Minibinder substitutions against UPF0235 protein SAMN05216241_103101

The target is UPF0235 protein SAMN05216241_103101 from Alphaproteobacteria.

Target sequence: MDGPWDQLADGLRLRVRAQPGAKADRIDGLHAHADGRPALKVRVRAPAQDGKANTALTAFLAKRWGLKKADVTLTAGQTGRDKTVHLRGDPAELAARLAADCE

Starting binder sequence: DNLSPEELERLRRRFEREMREAAKKAPETARGAYEYTMRKARETGNYAEAFRLGVRLARQILRDDQ

Modelled complex:
């Protein structure tokens, strides 16, 4: 049904709760964003400093969902754990690709 | 959804109970999750699905290990 995103004409605006410095890159499923809306919890191995976790996050998601790196953009939350990521593509197709990870 | 009215009422009570507990830990986040759940229920008409999501969010707030 609904995932942790807003549908846009050109894709999805995904809410992410990031955890840098983890032992492995992985998706943990749904968590509550700071404002209570559902978000996708994502762990990345890279540390938080110098934007390394942000770069690792978008690269991991692009690879996970078979998207071009240019189509996965961090649009908010560059310095916090509660982030917004834009996924460019057909919204219905993107939602189908994300479905298993948002269960 | 296929829930009976009685089953839906039990689910609603569980959702409210879990959110009350979550609010003790993280009151602003729990308030937002409650409001989100109720808005989605009204928008979609699927109260069972919305309450299940709300319970899941409340439990995640309670288990949040930072």
């Amino acid at each position: 049904m609904d995932g942790p995103w807003d549908q846009l004409a050109d894709g999805l605006r995904l809410r992410v709760r990031a955890q840098p410095g983890a032992k492995a890159d992985r998706i943990d499923g749904l968590h509550a964003h700071a404002d209570g809306r559902p978000a996708l919890k994502v762990r990345v191995r890279a540390p938080a400093q110098d934007g390394k976790a942000n770069t690792a996050l978008t690269a991991f998601l692009a690879k996970r969902w078979g998207l071009k790196k240019a189509d996965v953009t961090l649009t908010a939350g560059q310095t916090g754990r509660d982030k917004t990521v834009h996924l460019r593509g057909d919204p219905a197709e993107l939602a189908a690709r994300l479905a298993a990870d948002c269960e | 959804d296929n829930l009976s009215p009685e089953e839906l009422e039990r689910l609603r009570r569980r959702f409210e109970r879990e959110m009350r507990e979550a609010a003790k830990k993280a009151p602003e986040t729990a308030r937002g999750a409650y409001e989100y759940t109720m808005r989605k229920a009204r928008e979609t008409g699927n109260y069972a699905e919305a309450f299940r999501l709300g319970v899941r969010l409340a439990r995640q707030i309670l288990r949040d290990d930072q």

However plausible they look, the structures and binding effects described here are computed, not measured.

The first candidate changes binder threonine 29 to asparagine and arginine 56 to glutamine, and by the model it is far less likely to bind than the start. Thr29 originally hydrogen-bonds to the backbone of target Ala34, and Arg56 to that of target Glu103. The variant cannot be placed reliably, and neither substitution can be blamed alone.

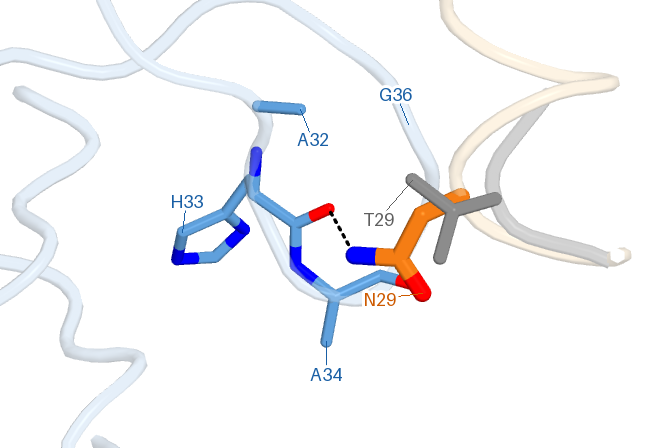
Threonine 29 to asparagine, with the old side chain gray, the new one orange, and target Ala32, His33, Ala34 and Gly36 blue. Each close-up shows one of several predicted models, with close polar atoms joined by dashes; some don't hold up in repeat predictions, and the text doesn't count them.

Changing binder lysine 40 to arginine leaves the predicted chance of binding about the same. Both form a salt bridge with target Asp2, so either positive group seems to serve. The start remains the best design so far.

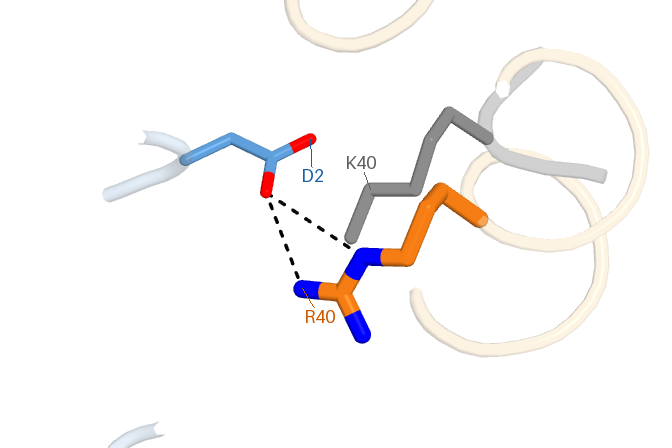
Lysine 40 to arginine beside target Asp2.

With binder glycine 32 changed to tyrosine, the model finds binding far less likely. Gly32, in the second helix, just grazes target Asp35 and Gly36. No dependable complex emerges, perhaps because a ring cannot fit so close to this target loop.

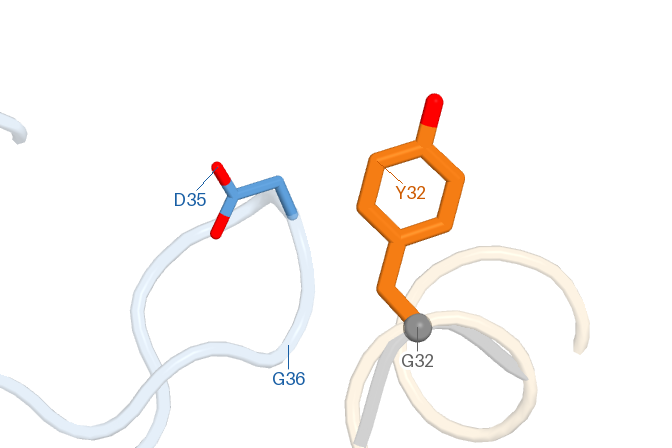
Glycine 32 to tyrosine, overlaid on the earlier pose near target Asp35 and Gly36.

Taking the same glycine 32 to arginine makes the design less likely to bind, by the model. Its placement is uncertain too. Arginine could in principle pair with target Asp35, but its bulk probably outweighs that attraction.

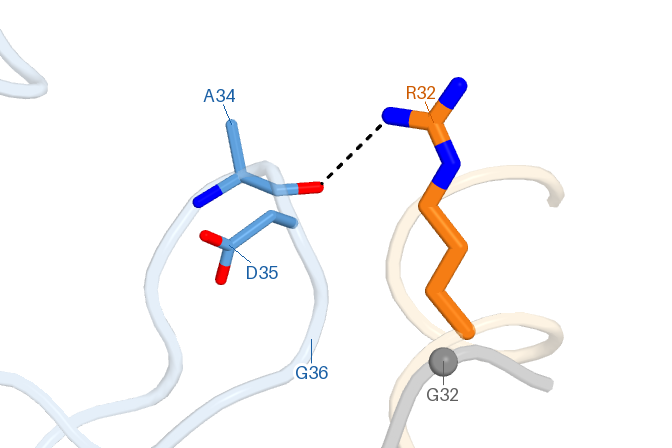
Glycine 32 to arginine near target Ala34, Asp35 and Gly36.

A candidate changing binder leucine 57 to lysine is predicted to be far less likely to bind. Leu57, in the third helix, rests against target Ala32 and Pro38. The variant has no reliable pose, plausibly because burying a charge on this nonpolar patch is costly.

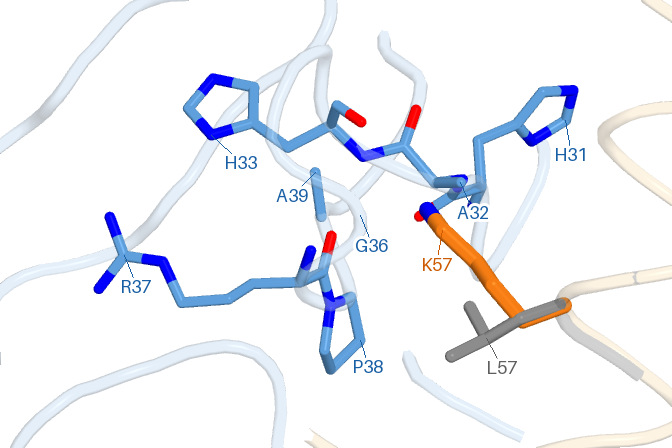
Leucine 57 to lysine, overlaid on the earlier pose near target Ala32 and Pro38.

Changing binder threonine 29 to lysine lowers the modelled likelihood of binding. The complex becomes uncertain, and a long, flexible lysine probably cannot reproduce threonine's close fit and hydrogen bond at target Ala34.

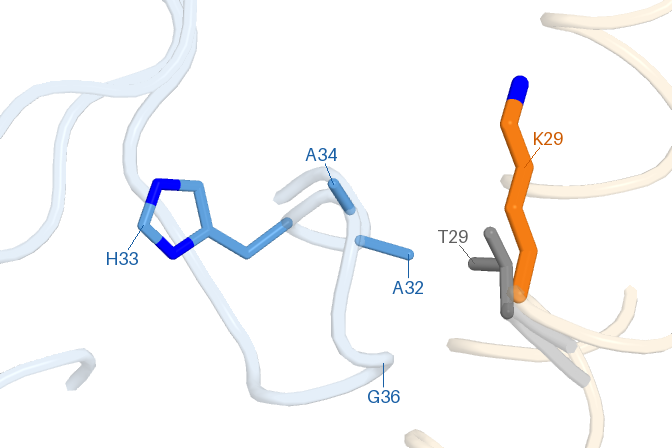
Threonine 29 to lysine, overlaid on the earlier pose near target His33 and Ala34.

Changing binder arginine 56 to leucine makes the design more likely to bind, by the model. Leucine gives up the contacts with target Glu103 but stays against target Leu30, a suitable nonpolar partner. Elsewhere, binder Lys40 gains a hydrogen bond to the backbone of target Trp5, and binder Leu53 settles against target Asp2 and Gly3. These gains may outweigh the losses, which include the hydrogen bond from binder Gln60 to target His31. This becomes the best design so far.

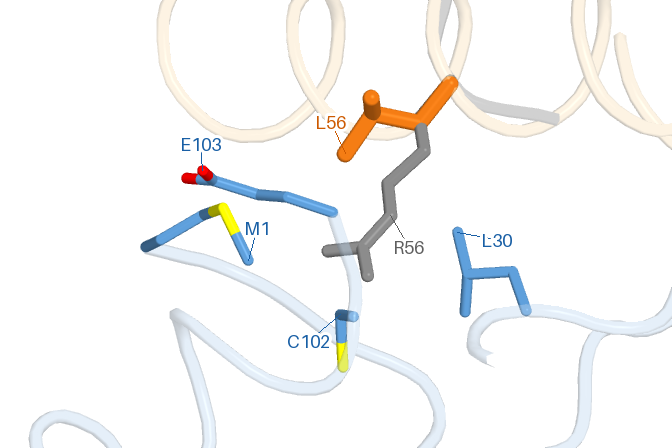
Arginine 56 to leucine near target Leu30 and Glu103, with the old binder overlaid on the new pose.

On that background, binder threonine 29 to asparagine together with glycine 32 to lysine makes binding far less likely in the model. Both positions face the target loop from Ala34 to Gly36. Disturbing that fit could explain the lack of a trustworthy pose, though the two effects cannot be separated.

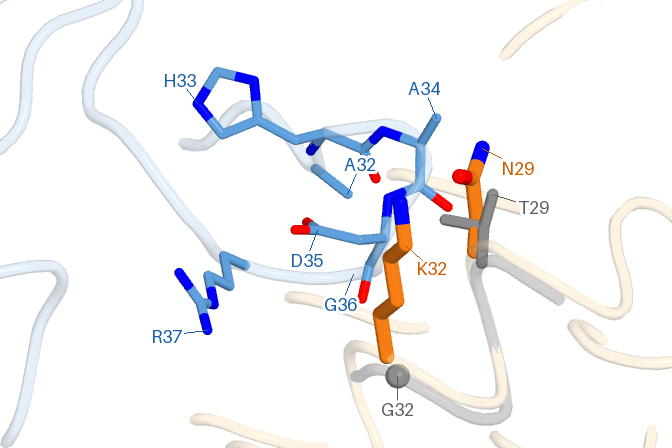
Threonine 29 to asparagine and glycine 32 to lysine, overlaid on the earlier pose near target Ala34, Asp35 and Gly36.

The next candidate changes binder lysine 40 to leucine and glutamate 49 to lysine, and is computed to be far less likely to bind. Leu40 loses both the salt bridge to target Asp2 and the hydrogen bond to target Trp5. Glu49 lies against target Met1, whereas Lys49 only brushes target Asp2. The missing salt bridge is a plausible cause, but neither substitution is tested alone.

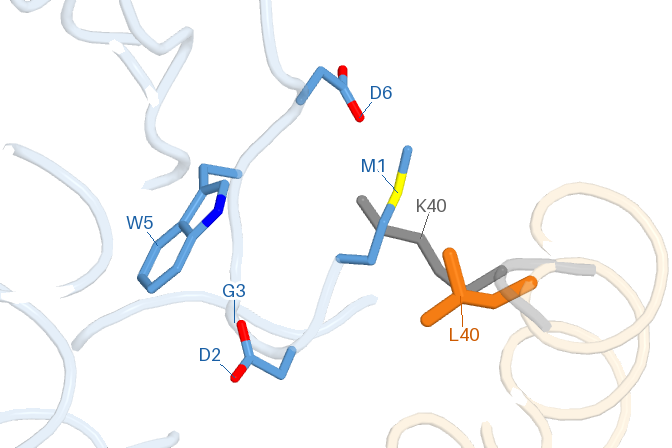
Lysine 40 to leucine near target Met1, Asp2 and Trp5.

When binder glycine 32 goes to asparagine and lysine 40 to tyrosine, the predicted likelihood of binding falls sharply. No reliable structure results. Crowding near target Asp35 and removing the positive charge beside target Asp2 could both contribute.

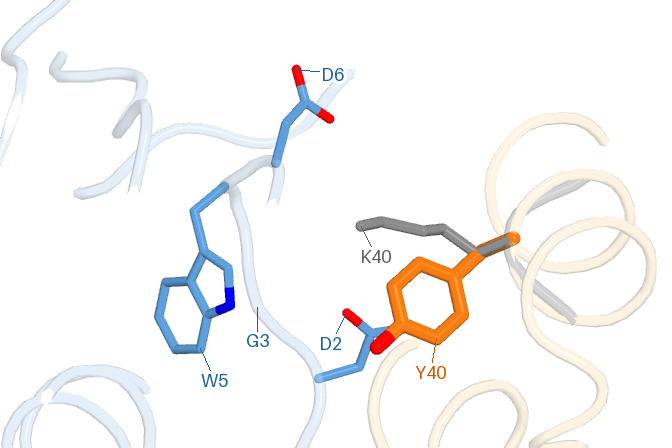
Lysine 40 to tyrosine, overlaid on the earlier pose near target Asp2 and Trp5.

Binder tyrosine 36 to leucine gives a design that the model considers far less likely to bind. Tyr36 lies against target Pro38, and aromatic rings often pair well with proline. The leucine variant cannot be placed with confidence, suggesting that nonpolar character alone is insufficient.

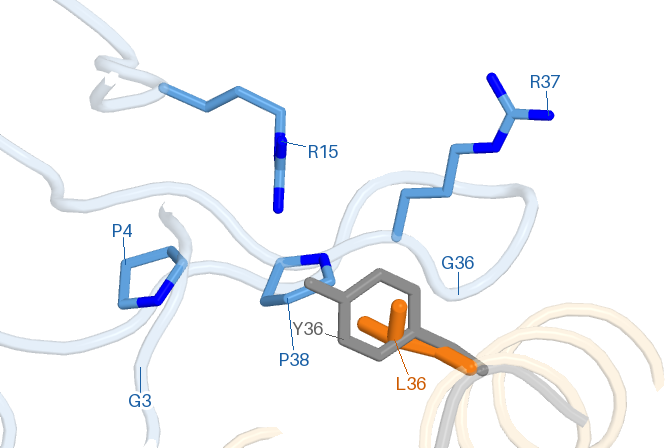
Tyrosine 36 to leucine, overlaid on the earlier pose near target Arg37 and Pro38.

With binder leucine 57 changed to glutamine, binding is predicted to be far less likely. In the best design so far, Leu57 touches target Leu30 and Pro38. Neutral glutamine leaves the complex unresolved, as lysine does, which points to a need for a nonpolar side chain.

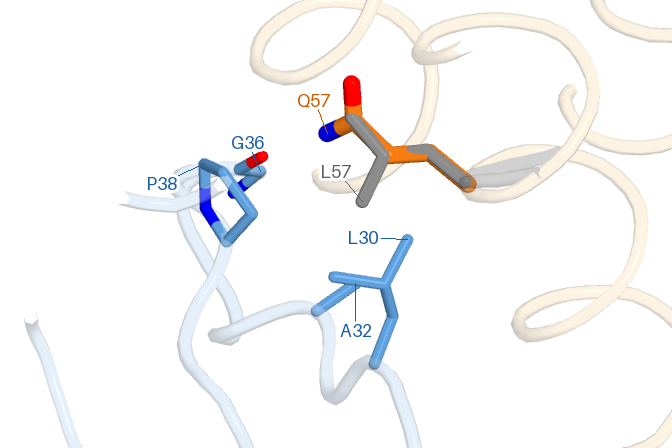
Leucine 57 to glutamine, overlaid on the earlier pose near target Leu30, Ala32 and Pro38.

Changing binder tyrosine 36 to glutamate makes the design far less likely to bind, by the model. Again there is no dependable pose. Glutamate and leucine differ greatly in polarity, so their shared problem may be the lack of a ring to lay against target Pro38.

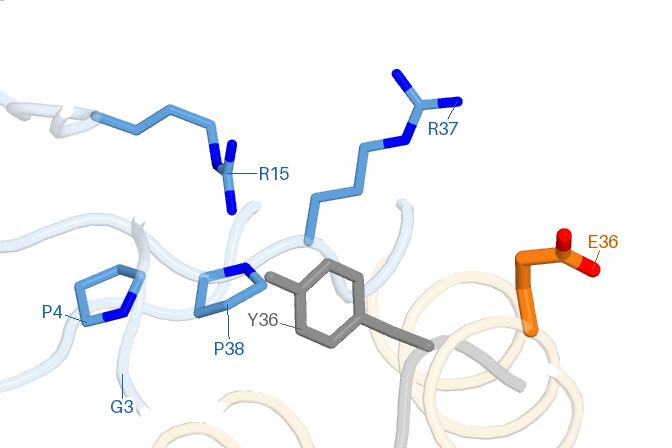
Tyrosine 36 to glutamate, overlaid on the earlier pose near target Arg15, Arg37 and Pro38.

Binder glutamate 49 to alanine yields a candidate that the model finds more likely to bind. Ala49 keeps the contact with target Met1 and now also meets target Asp2, forming a hydrogen bond between the two backbones. Removing a negative charge and shortening the side chain probably lets that acidic residue approach. The best design so far now carries Ala49 and Leu56.

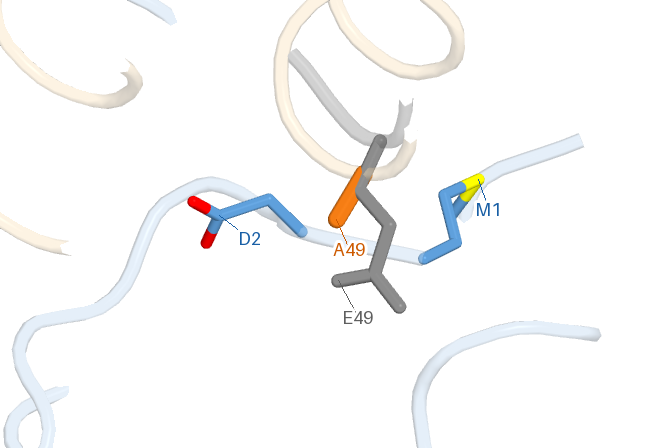
Glutamate 49 to alanine beside target Met1 and Asp2.

Taking binder leucine 56 to tyrosine makes binding far less likely in the model. Leu56 here contacts target Met1 and Leu30, while tyrosine keeps only Leu30 and hydrogen-bonds to its backbone. The binder shifts, gaining a salt bridge from its Asp64 to target Arg17, but its Lys40 lets go of target Trp5 and its Leu53 leaves target Asp2 and Gly3. The rigid ring may pry the binder away from the target's N-terminal segment.

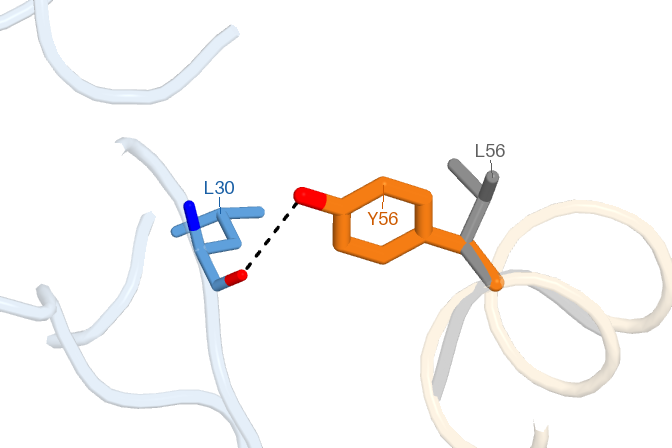
Leucine 56 to tyrosine beside target Leu30, with the old binder overlaid on the new pose.

Changing binder isoleucine 61 to valine leaves the design about as likely to bind, by the model. Either residue only skims target Ala32, so one carbon fewer seems to matter little. Ile61 is retained.

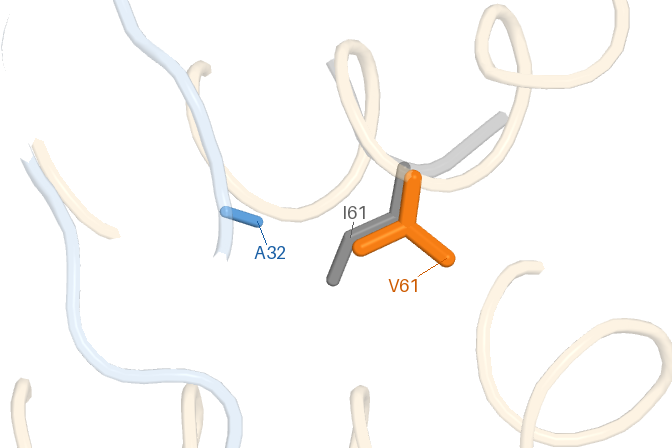
Isoleucine 61 to valine beside target Ala32.

With binder glutamate 28 changed to tryptophan, the design is predicted to be less likely to bind. Both residues make only glancing contact with target Ala34, so the local contacts do not explain the result. The pose does shift, and binder Lys40, Ala49 and Leu53 lose contacts with the target's N-terminal segment, which may account for the decline.

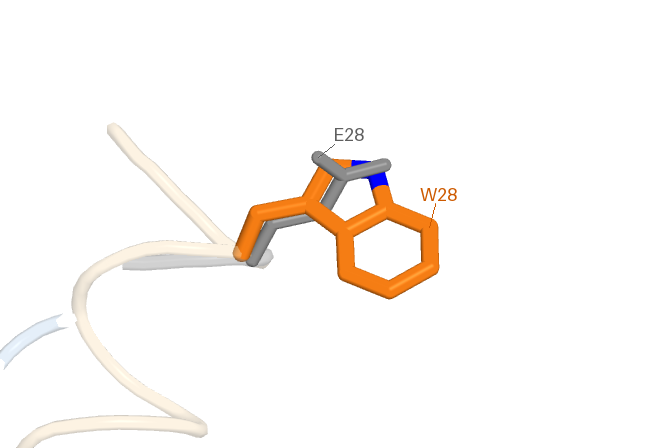
Glutamate 28 to tryptophan, with the old binder overlaid on the new pose and no target residue near enough to draw.

Combining binder lysine 40 to arginine with glutamine 60 to serine makes the design more likely to bind, by the model. Arg40 keeps the salt bridge with target Asp2 but loses the hydrogen bond to target Trp5. Ser60 stays against target Leu30 and releases His31, while binder Leu57 trades target Leu30 for Ala32 and binder Leu56 also leaves Leu30. These contacts offer no clear explanation. Arginine's earlier neutral result hints at a role for serine, but it comes from a different background. Both substitutions are kept.

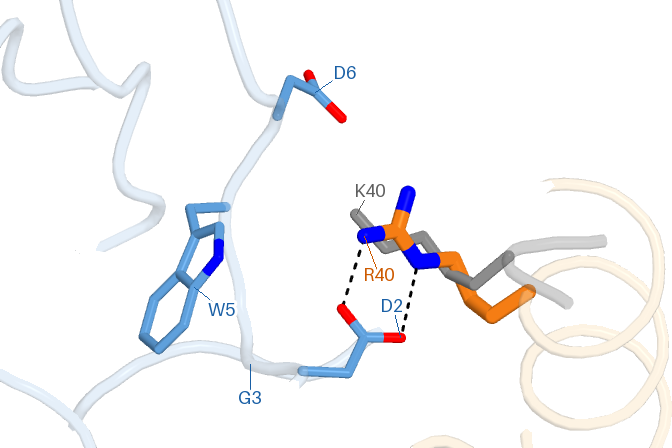
Lysine 40 to arginine near target Asp2, Gly3, Trp5 and Asp6.

The best design overall carries Arg40, Ala49, Leu56 and Ser60. By the model, it is far more likely to bind than the start, and its interface is predicted with confidence.

Final binder sequence: DNLSPEELERLRRRFEREMREAAKKAPETARGAYEYTMRRARETGNYAAAFRLGVLLARSILRDDQ

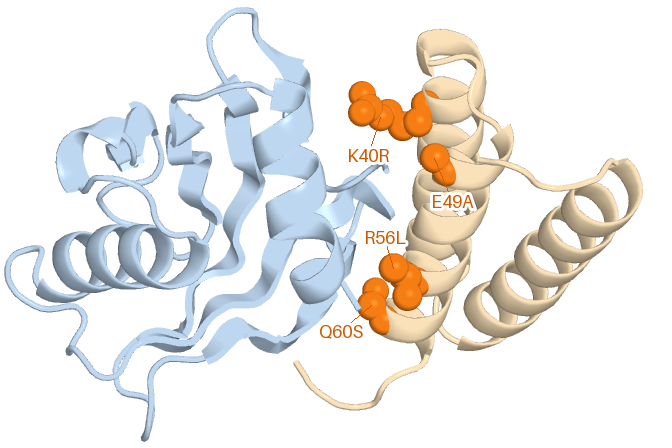
The final complex, with the target pale blue, the binder pale orange and side chains that differ from the start as orange spheres.

The predictions favor a binder whose second helix fits closely along the target from Ala34 to Pro38. That means threonine at binder position 29 to hydrogen-bond with the target backbone, glycine at 32 to leave room, and tyrosine at 36 against the proline. A positive side chain at binder position 40, either lysine or arginine, pairs with target Asp2.

On the binder's third helix, they favor a small, uncharged residue at 49 and leucines at 56 and 57, the latter covering target Ala32 and Pro38. Serine at 60 is supported only alongside Arg40, and position 61 accepts isoleucine or valine. The predictions argue against bulk at binder position 32, lysine at 29, losing the ring at 36, polar side chains at 57, and large aromatics at 28 or 56, which appear to loosen the hold on the target's N-terminal segment.